# Substitutions in an Antibody Fv Against the Nitrite Reductase Small Subunit

The target is the small subunit of assimilatory nitrite reductase [NAD(P)H] from Pseudomonadota.

Target sequence: MTNKHFACKVEDVPTDAAKIVTVSNMPIGVFKLNDGFHALLNICPHKGAALCEGPVCGTTKETDSTEFVYDRAGEIVRCAWHGWEFDIRSGEFLVDPKVKTRRFDVSVEGSDIYVHM

Starting antibody Fv, heavy chain then light chain, each numbered sequentially along the chain shown: VH: DVQLQESGPSLVKPSQTLSLTCSVTGDSITNDLWSWIRKFPGNRLEYMGFVLDDEYADYNPSLKSRISITRDTSKNQYYLDLNSVTTEDTATYYCANFGLEYWGQGTLVTVSA VL: DIVLTQSPATLSVTPGNSVSLSCRASQSIGDKLHWYQQKSHESPRLLIKYGTKLQSGIPSRFSGSGSGTDFTLSINSVETEDFGMYFCQQSDLYLKTFGGGTKLEIK

Here is the predicted structure of the unmutated complex.
């Protein structure tokens, strides 16, 4: 069973960066994407760096040519320590989705953002 | 007041699994993340890892192949399992909250044939 | 990895005198350095969080200073109950590390 916890106001969440909050002593990053709000544990599974405090970006993917394509702008957060890139919606490491940080469901009531845990 | 207490065997044979329990009173374990730390002979402290819930725990890379930290909310307890121990795992083991503000008293575990 | 180097390893002091214990981080950790006291047969006791924030119930003769890579724990007018081990601990990474400790002993 999950419980609803107040995280922050809608207006507090920047574009292209996380709002870092503490909910039940847990460091959580709240992100605003084009499909709504998303929340991840602000702990990188690689050595425990502050994941959600890293840059919000896209990622480079290989093509059938000699060129690399930058894709998914605003959908990726990159851990500043070793450059590991995580999908903001799923919390999954792009290279190996078995490696992930904890994701939390988010709901919005008026101007209030809640995380469920 | 939050209180933590370790329990488990004081002697474990090499190659066995070391299993410890931390009992938490004074707060629900759902209100924090929970840690295990150990102190080796010679006063070196090592952070072993933490557990959030059934879906997330994270561990010191040096231990990652042999360690598991889990919790049971109905008992308000969390657990350490350390597989394939050697004499180098002899240490005093502590449970603590994530912020390392509240610690158990510690339990000495000796790994010896 | 973030390595914390404490010095000196042992510090001998006569009660009533003041001392400073050093902790140096291998890289900048901002203010995310915490200090613990551990007496024989006891668990660690949190003294200072975030470099300078004295914890409730800790005597005011303890203070912390520093940021970045260099941190100091100071004890003004050491009392006999202060003898024991002192550890620094970083939380810039949530998989935390500790310094090697400084033993404070009676001179």
């Amino acid at each position: 069973m999950t419980n609803k916890h107040f995280a922050c106001k809608v207006e507090d969440v920047p574009t292209d960066a996380a709002k870092i909050v503490t909910v039940s002593n847990m460091p959580i990053g709240v992100f605003k994407l084009n499909d709504g709000f998303h929340a991840l544990l602000n702990i990188c599974p690689h050595k425990g760096a502050a994941l959600c405090e890293g840059p919000v970006c896209g990622t480079t993917k290989e093509t059938d040519s000699t060129e690399f394509v930058y894709d998914r702008a605003g959908e990726i957060v990159r851990c500043a320590w070793h450059g590991w890139e995580f999908d903001i919606r799923s919390g999954e490491f792009l290279v190996d989705p078995k490696v992930k940080t904890r994701r939390f469901d988010v709901s919005v009531e008026g101007s209030d953002i809640y995380v469920h845990m | 007041d939050v209180q933590l207490q370790e329990s488990g065997p004081s002697l474990v044979k090499p190659s066995q699994t070391l299993s410890l329990t931390c009992s938490v009173t004074g707060d629900s374990i759902t209100n924090d993340l929970w840690s295990w730390i150990r102190k080796f002979p010679g006063n070196r402290l090592e952070y072993m890892g933490f557990v959030l819930d059934d879906e997330y725990a994270d561990y010191n890379p040096s231990l990652k192949s042999r360690i598991s930290i889990t919790r049971d909310t109905s008992k308000n307890q969390y657990y350490l399992d350390l597989n394939s121990v050697t004499t180098e795992d002899t240490a005093t083991y502590y449970c603590a909250n994530f912020g390392l503000e509240y610690w158990g008293q510690g339990t000495l575990v000796t790994v010896s044939a | 990895d973030i390595v914390l180097t404490q010095s000196p390893a042992t510090l001998s002091v006569t009660p009533g005198n003041s001392v400073s214990l050093s902790c140096r981080a291998s890289q900048s950790i901002g203010d995310k350095l915490h200090w613990y006291q551990q007496k024989s047969h006891e668990s660690p006791r949190l003294l200072i969080k975030y470099g300078t924030k004295l914890q409730s119930g800790i005597p005011s003769r303890f203070s912390g200073s520093g940021s970045g890579t260099d941190f100091t724990l100071s004890i003004n007018s050491v009392e006999t109950e202060d003898f024991g081990m002192y550890f620094c601990q970083q939380s810039d990474l949530y998989l935390k590390t500790f310094g090697g400790g400084t033993k404070l002993e009676i001179k």

Every structure and every effect on binding described here was computed by a structure prediction model, which scored the modelled interfaces; nothing was measured.

1. The first mutant was made from the starting design, which served as the baseline. It combined the heavy-chain substitutions D32L and Y56F. Asp32 had hydrogen-bonded to target Asn25, and Tyr56 had packed against target Leu41, Thr101 and Arg102. Modelled in complex with the target, the mutant was seemingly a much weaker binder, and the baseline stood. Neither new side chain was placed reliably. Leu32 cannot replace the hydrogen bond of Asp32, which may have contributed, but the pair does not separate the two effects.

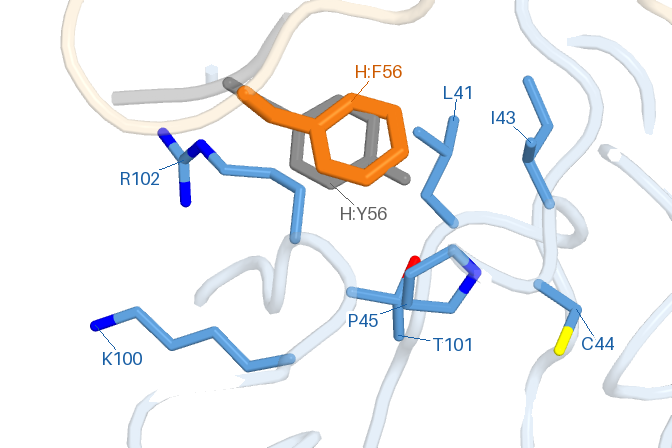
Close-up of heavy-chain Y56F near target Leu41, Ile43, Thr101 and Arg102, with the old side chain in gray, the new one in orange and the target's residues in blue. Here and below, any dashes link polar atoms that lie close in one sampled model; the description keeps to bonds found in a majority of the models.

2. The next mutant paired heavy-chain F98H with light-chain L93V. Phe98 had packed on target Ile43, and Leu93 on target Gly48, Ala49 and Trp81. The double change seemed, in the prediction, to hurt badly, and the baseline was kept. The model gave no dependable position for either residue. Histidine is more polar than phenylalanine and valine is smaller than leucine, so both changes probably weakened nonpolar packing, in proportions that cannot be assigned.

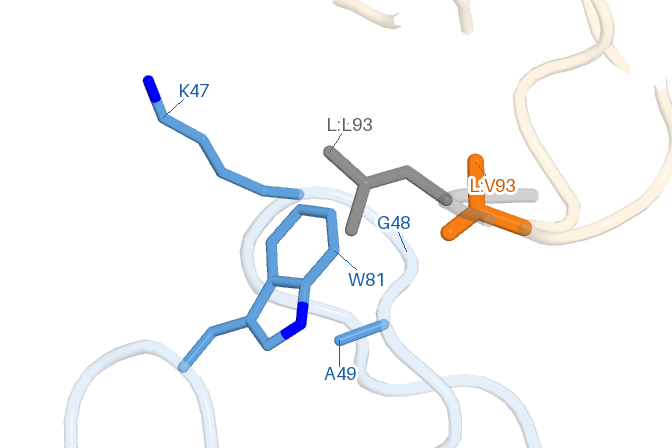
Close-up of light-chain L93V near target Lys47, Gly48, Ala49 and Trp81.

3. Three heavy-chain substitutions followed together: L52Q, D53S and Y56H. Leu52 had packed on target Met26 and Leu41, Asp53 had formed a salt bridge with target Arg102, and Tyr56 had covered Leu41, Thr101 and Arg102 of the target. L52Q, D53S and Y56H: a far worse binder, by prediction. The baseline did not change. The new contacts could not be read with confidence. Serine carries no charge to pair with Arg102, and glutamine is a polar substitute beside nonpolar residues; either could have contributed.

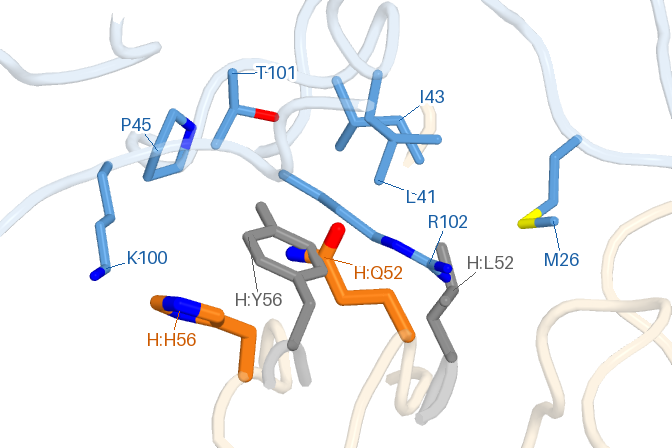
Close-up of heavy-chain Y56H and L52Q near target Met26, Leu41, Thr101 and Arg102.

4. This mutant carried one substitution, heavy-chain F50R. Phe50 had packed on target Ile43. Against the target, the F50R mutant was predicted to perform far worse than the baseline, which was retained. The arginine had no trustworthy placement. With no other edit involved, the loss belongs to this position, and the likely reason is that a charged side chain replaced an aromatic one facing a nonpolar isoleucine.

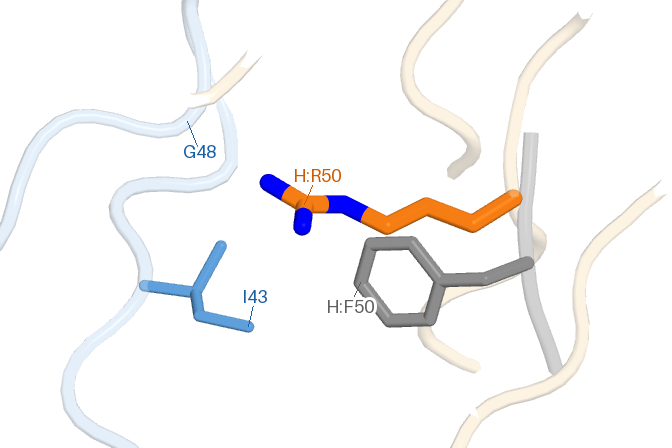
Close-up of heavy-chain F50R near target Ile43 and Gly48.

5. Heavy-chain F50Y and L52N were then combined. Phe50 had packed on target Ile43, and Leu52 on target Met26 and Leu41. The predicted outcome of F50Y with L52N was a large loss of binding to the target, so the baseline remained. Neither residue settled into a reliable modelled position. Both changes added polarity beside nonpolar target side chains, a plausible cause, though the mutant does not show which one mattered more.

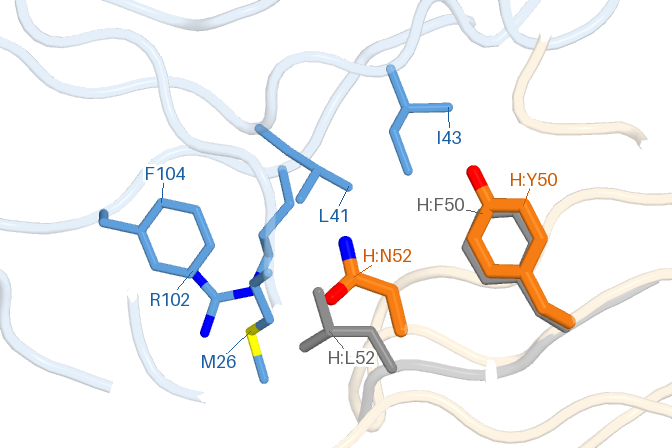
Close-up of heavy-chain L52N and F50Y, with the variant laid onto the earlier design's pose, near target Met26, Leu41 and Ile43.

6. Light-chain I29V was tested alone. Ile29 had made no consistent contact with the target. Modelled in complex with the target, the I29V mutant was seemingly no different as a binder, and the baseline was left unchanged. Val29 made no lasting contact either. Exchanging one aliphatic side chain for a slightly smaller one, away from the target, probably left the interface undisturbed.

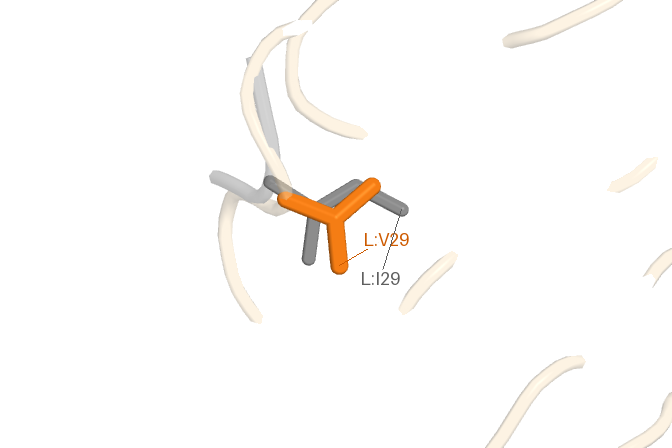
Close-up of light-chain I29V, with no target residue close enough to be drawn.

7. Light-chain Y94R was also a single substitution. Tyr94 had packed on target Pro27, Ile43 and Gly48, and its backbone had hydrogen-bonded to the backbone of Gly48. The Y94R change seemed, by prediction, to hurt greatly, and the baseline stayed in place. The model could not position Arg94 convincingly. A long, charged side chain was probably a poor replacement for an aromatic one among these largely nonpolar neighbors.

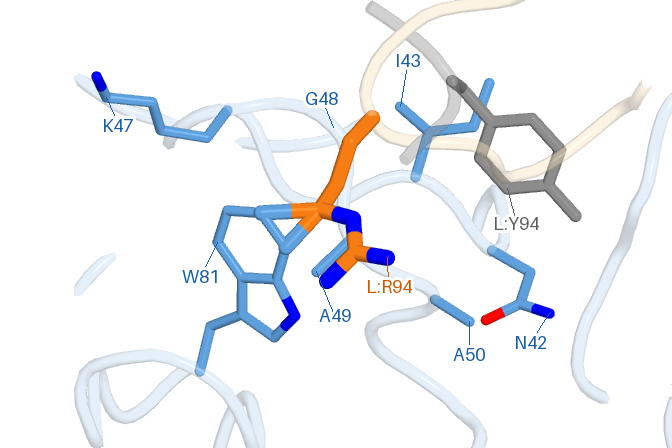
Close-up of light-chain Y94R near target Ile43, Gly48, Ala49 and Trp81.

8. Heavy-chain D58E was joined to light-chain L93I and L95R. Asp58 had made only marginal contact with target Cys44 and Pro45, as had Leu95 with target Lys47 and Gly48; Leu93 had packed on Gly48, Ala49 and Trp81 of the target. D58E, L93I and L95R: a worse binder, by prediction. The baseline was not replaced. No new contact was modelled reliably. Arg95 would place positive charge near the like-charged Lys47, one possible reason among three mixed effects.

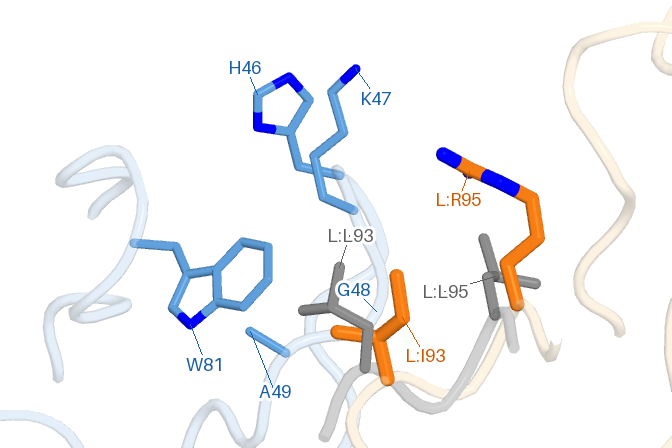
Close-up of light-chain L93I and L95R near target Lys47, Gly48, Ala49 and Trp81.

9. Heavy-chain L33I was combined with light-chain Y94A. Leu33 had packed on target Met26, while Tyr94 had packed on target Pro27, Ile43 and Gly48 and bonded to Gly48 through its backbone. Against the target, the double mutant was predicted to perform on par with the baseline, which was kept. Ile33 still packed on Met26. Ala94 lost Pro27 but kept Ile43, Gly48 and the backbone hydrogen bond, which probably explains why so large a trim was tolerated here.

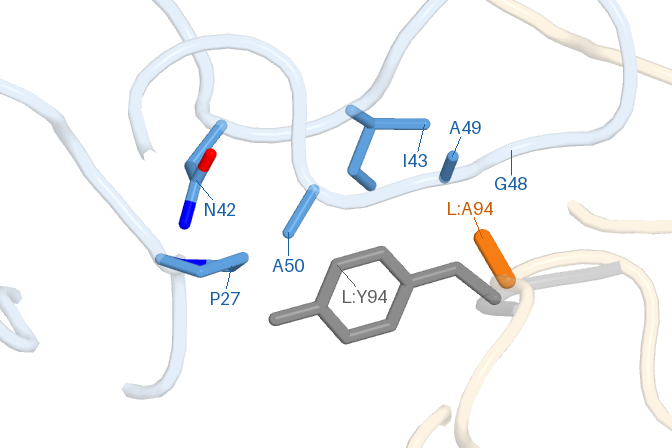
Close-up of light-chain Y94A near target Pro27, Ile43 and Gly48.

10. The next mutant held heavy-chain T30V and F98Y with light-chain D92I. Phe98 had packed on target Ile43; Thr30 had only brushed target Met26, and Asp92 target Gly48. The predicted outcome was a large loss of binding to the target, and the baseline held. None of the three new residues had a dependable position. Tyr98 adds a polar hydroxyl next to Ile43, a possible factor, but the loss cannot be assigned to one edit.

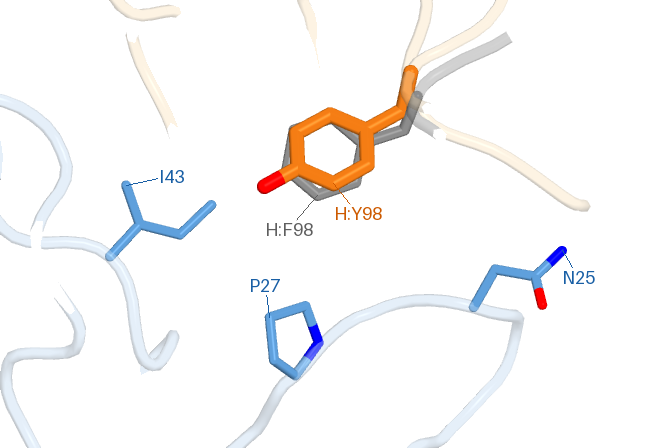
Close-up of heavy-chain F98Y near target Asn25, Pro27 and Ile43.

11. Heavy-chain L52F, D53E and Y56R were introduced together. Leu52 had packed on target Met26 and Leu41, Asp53 had paired with target Arg102, and Tyr56 had packed on Leu41, Thr101 and Arg102 of the target. Modelled in complex with the target, the triple mutant was seemingly a much weaker binder, and the baseline persisted. The new contacts were too uncertain to interpret. Arg56 would bring positive charge toward Arg102, so repulsion is a reasonable suspicion, though not an isolated effect.

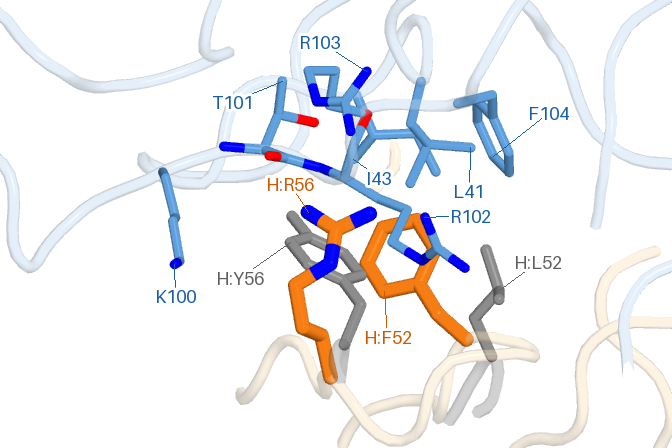
Close-up of heavy-chain Y56R and L52F, with the variant laid onto the earlier design's pose, near target Leu41, Thr101 and Arg102.

12. Heavy-chain D58M was paired with E101N. Asp58 had made slight contact with target Cys44 and Pro45, and Glu101 none that lasted. The pair seemed, by prediction, to help, and this mutant became the new baseline, carrying both substitutions. Met58 packed on target Ile43, Pro45 and Gly48, while Asn101 still made no steady contact. The Tyr56 side chain gained a hydrogen bond to the backbone of Ile43, although light-chain Leu93 lost Gly48. A nonpolar side chain probably suited this patch better than a charged one.

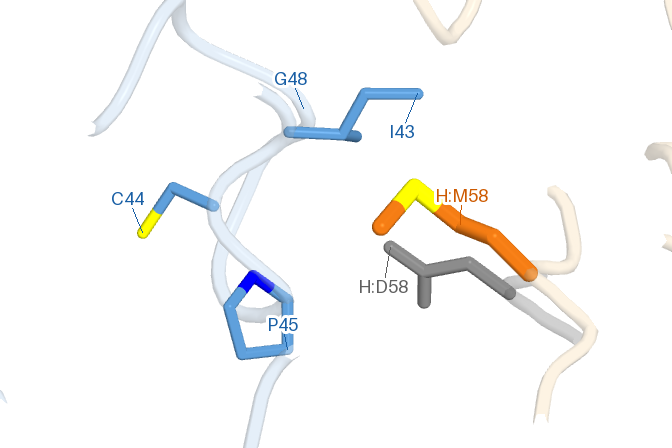
Close-up of heavy-chain D58M near target Ile43, Cys44, Pro45 and Gly48.

13. Heavy-chain Y56F was now made alone on the new baseline. Tyr56 had packed on target Leu41, Thr101 and Arg102, and its side chain had hydrogen-bonded to the backbone of Ile43. Y56F: a better binder, by prediction. It was carried forward as the baseline. Phe56 gave up that hydrogen bond but packed on Leu41, Ile43, Pro45, Thr101 and Arg102. Broader nonpolar packing probably outweighed the lost bond. Elsewhere, the Asn31 backbone gained a hydrogen bond to target Asn25, and Met58 exchanged Ile43 for Lys47.

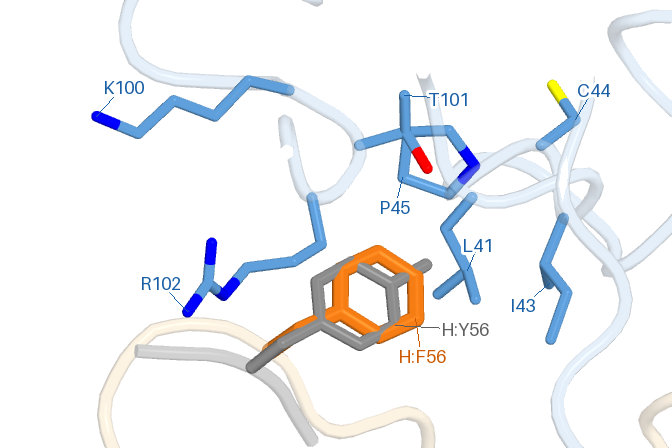
Close-up of heavy-chain Y56F near target Leu41, Ile43, Pro45, Thr101 and Arg102.

14. Heavy-chain D32I was combined with light-chain L93V. In this baseline Asp32 packed on target Asn25, and Leu93 on target Ala49 and Trp81. Against the target, the mutant was predicted to perform worse than the baseline, which was retained. Ile32 made only faint contact with Ser24 and Met26, and Val93 touched Gly48 and Trp81. Light-chain Lys32 gained a salt bridge with target Glu53, but heavy-chain Glu55 lost its own with Arg102, and the Asn31 backbone bond disappeared. Those losses probably outweighed the gain.

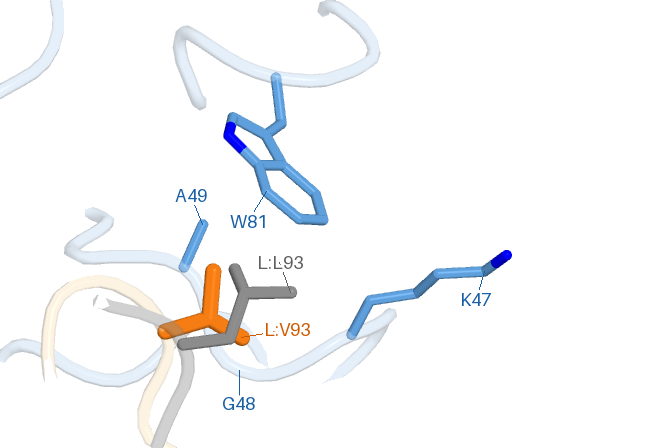
Close-up of light-chain L93V near target Gly48, Ala49 and Trp81.

15. Light-chain L93R was tested by itself. Leu93 had packed on target Ala49 and Trp81. The predicted outcome of L93R was a loss of binding to the target, and the baseline stayed. Arg93 still packed on Trp81 but no longer on Ala49, and light-chain Gln27 lost its contact with Trp81. A charged side chain was probably less suited than leucine to this mostly nonpolar spot.

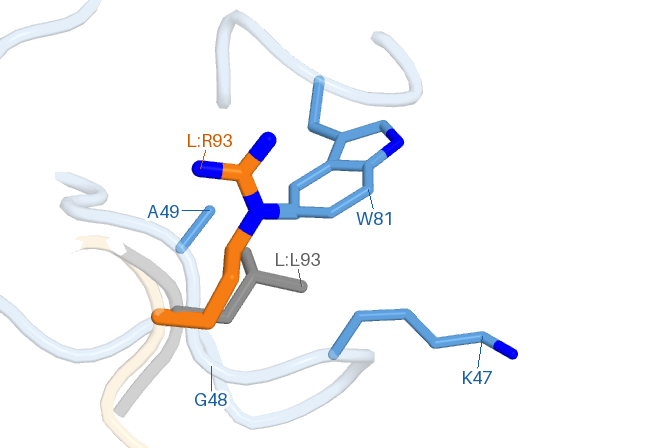
Close-up of light-chain L93R near target Gly48, Ala49 and Trp81.

16. Heavy-chain D32G and L33I were joined to light-chain D92A. Asp32 had packed on target Asn25 and Leu33 on target Met26, whereas Asp92 had no steady contact. Modelled in complex with the target, the triple mutant was seemingly a stronger binder, and it became the baseline with all three substitutions. Gly32 formed a backbone-to-backbone hydrogen bond with Ser24, Ile33 kept Met26, and Ala92 packed on Trp81. Replacing a charged residue with a small nonpolar one beside Trp81 may have helped, but the three contributions remain unseparated.

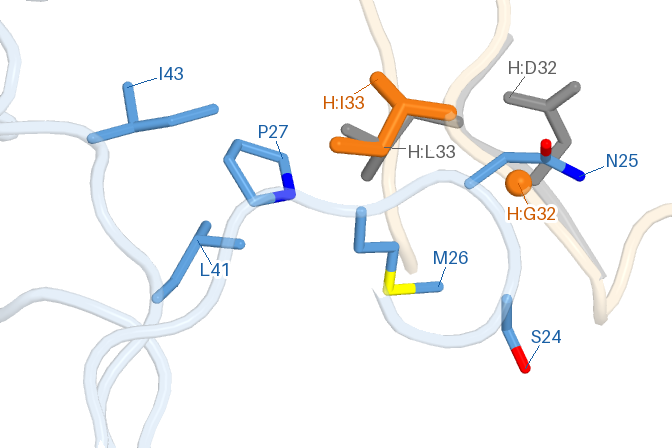
Close-up of heavy-chain L33I and D32G near target Ser24, Asn25 and Met26.

17. Heavy-chain G99L was combined with light-chain D31T and L95I. Gly99 and Asp31 had made no steady contact, and Leu95 had only grazed target Lys47. The triple change seemed, by prediction, to hurt, and the baseline was unchanged. Leu99 packed on target Asn25, light-chain Lys32 gained a salt bridge with Glu53, and Tyr94 gained Ala49. Heavy-chain Leu52 lost Leu41, but the contacts as a whole do not clearly explain the decline.

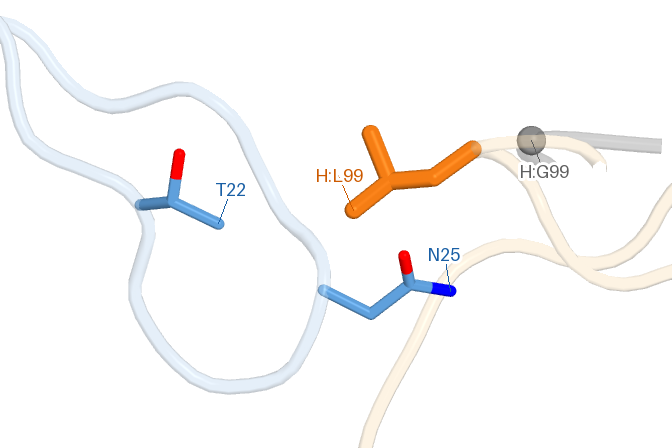
Close-up of heavy-chain G99L near target Thr22 and Asn25.

The best design overall was the mutant from trial 16, predicted to bind far better than the starting design. It carries heavy-chain D32G, L33I, Y56F, D58M and E101N, and light-chain D92A.

Final antibody Fv, heavy chain then light chain: VH: DVQLQESGPSLVKPSQTLSLTCSVTGDSITNGIWSWIRKFPGNRLEYMGFVLDDEFAMYNPSLKSRISITRDTSKNQYYLDLNSVTTEDTATYYCANFGLNYWGQGTLVTVSA VL: DIVLTQSPATLSVTPGNSVSLSCRASQSIGDKLHWYQQKSHESPRLLIKYGTKLQSGIPSRFSGSGSGTDFTLSINSVETEDFGMYFCQQSALYLKTFGGGTKLEIK

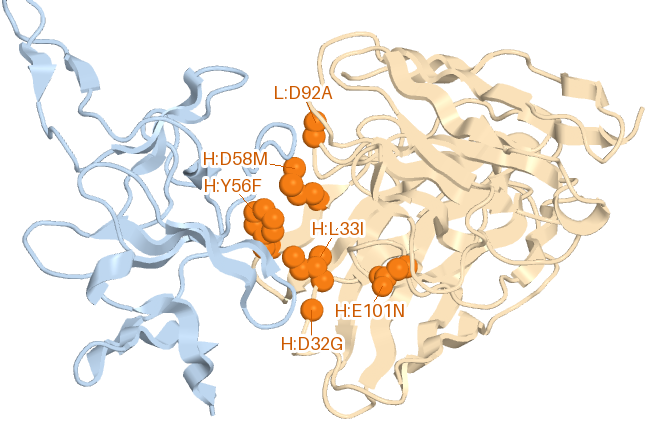
The whole final complex, with the target in pale blue, the binder in pale orange and the side chains that differ from the start as orange spheres.

**What this target wants from a binder**

The predictions favor a nonpolar heavy-chain surface over target Met26, Leu41, Ile43 and Pro45. Position 50 favors phenylalanine; arginine alone was strongly disfavored. Position 56 also favors phenylalanine, tested alone on the improved baseline, while histidine and arginine failed only in combinations. Methionine looks suitable at 58, although it arrived with E101N. Leu52 and Phe98 are best kept, since every mutant that changed them fared far worse, always with other edits present. Position 33 accepts leucine or isoleucine.

Target Arg102 calls for negative charge, supplied by heavy-chain Asp53 and Glu55. Replacements at 53 were tried only in groups, and Glu55 was never changed. Near target Ser24 and Asn25, glycine at heavy-chain 32 accompanied a gain, whereas leucine and isoleucine there accompanied losses.

On the light chain, leucine is favored at 93 beside target Ala49 and Trp81: arginine alone was worse, and valine and isoleucine appeared only in losing combinations. Position 94 should keep its backbone hydrogen bond to Gly48; alanine was tolerated alongside L33I, but arginine was not. A small alanine at 92 can meet Trp81. The main thing to avoid is placing arginine in these nonpolar contacts.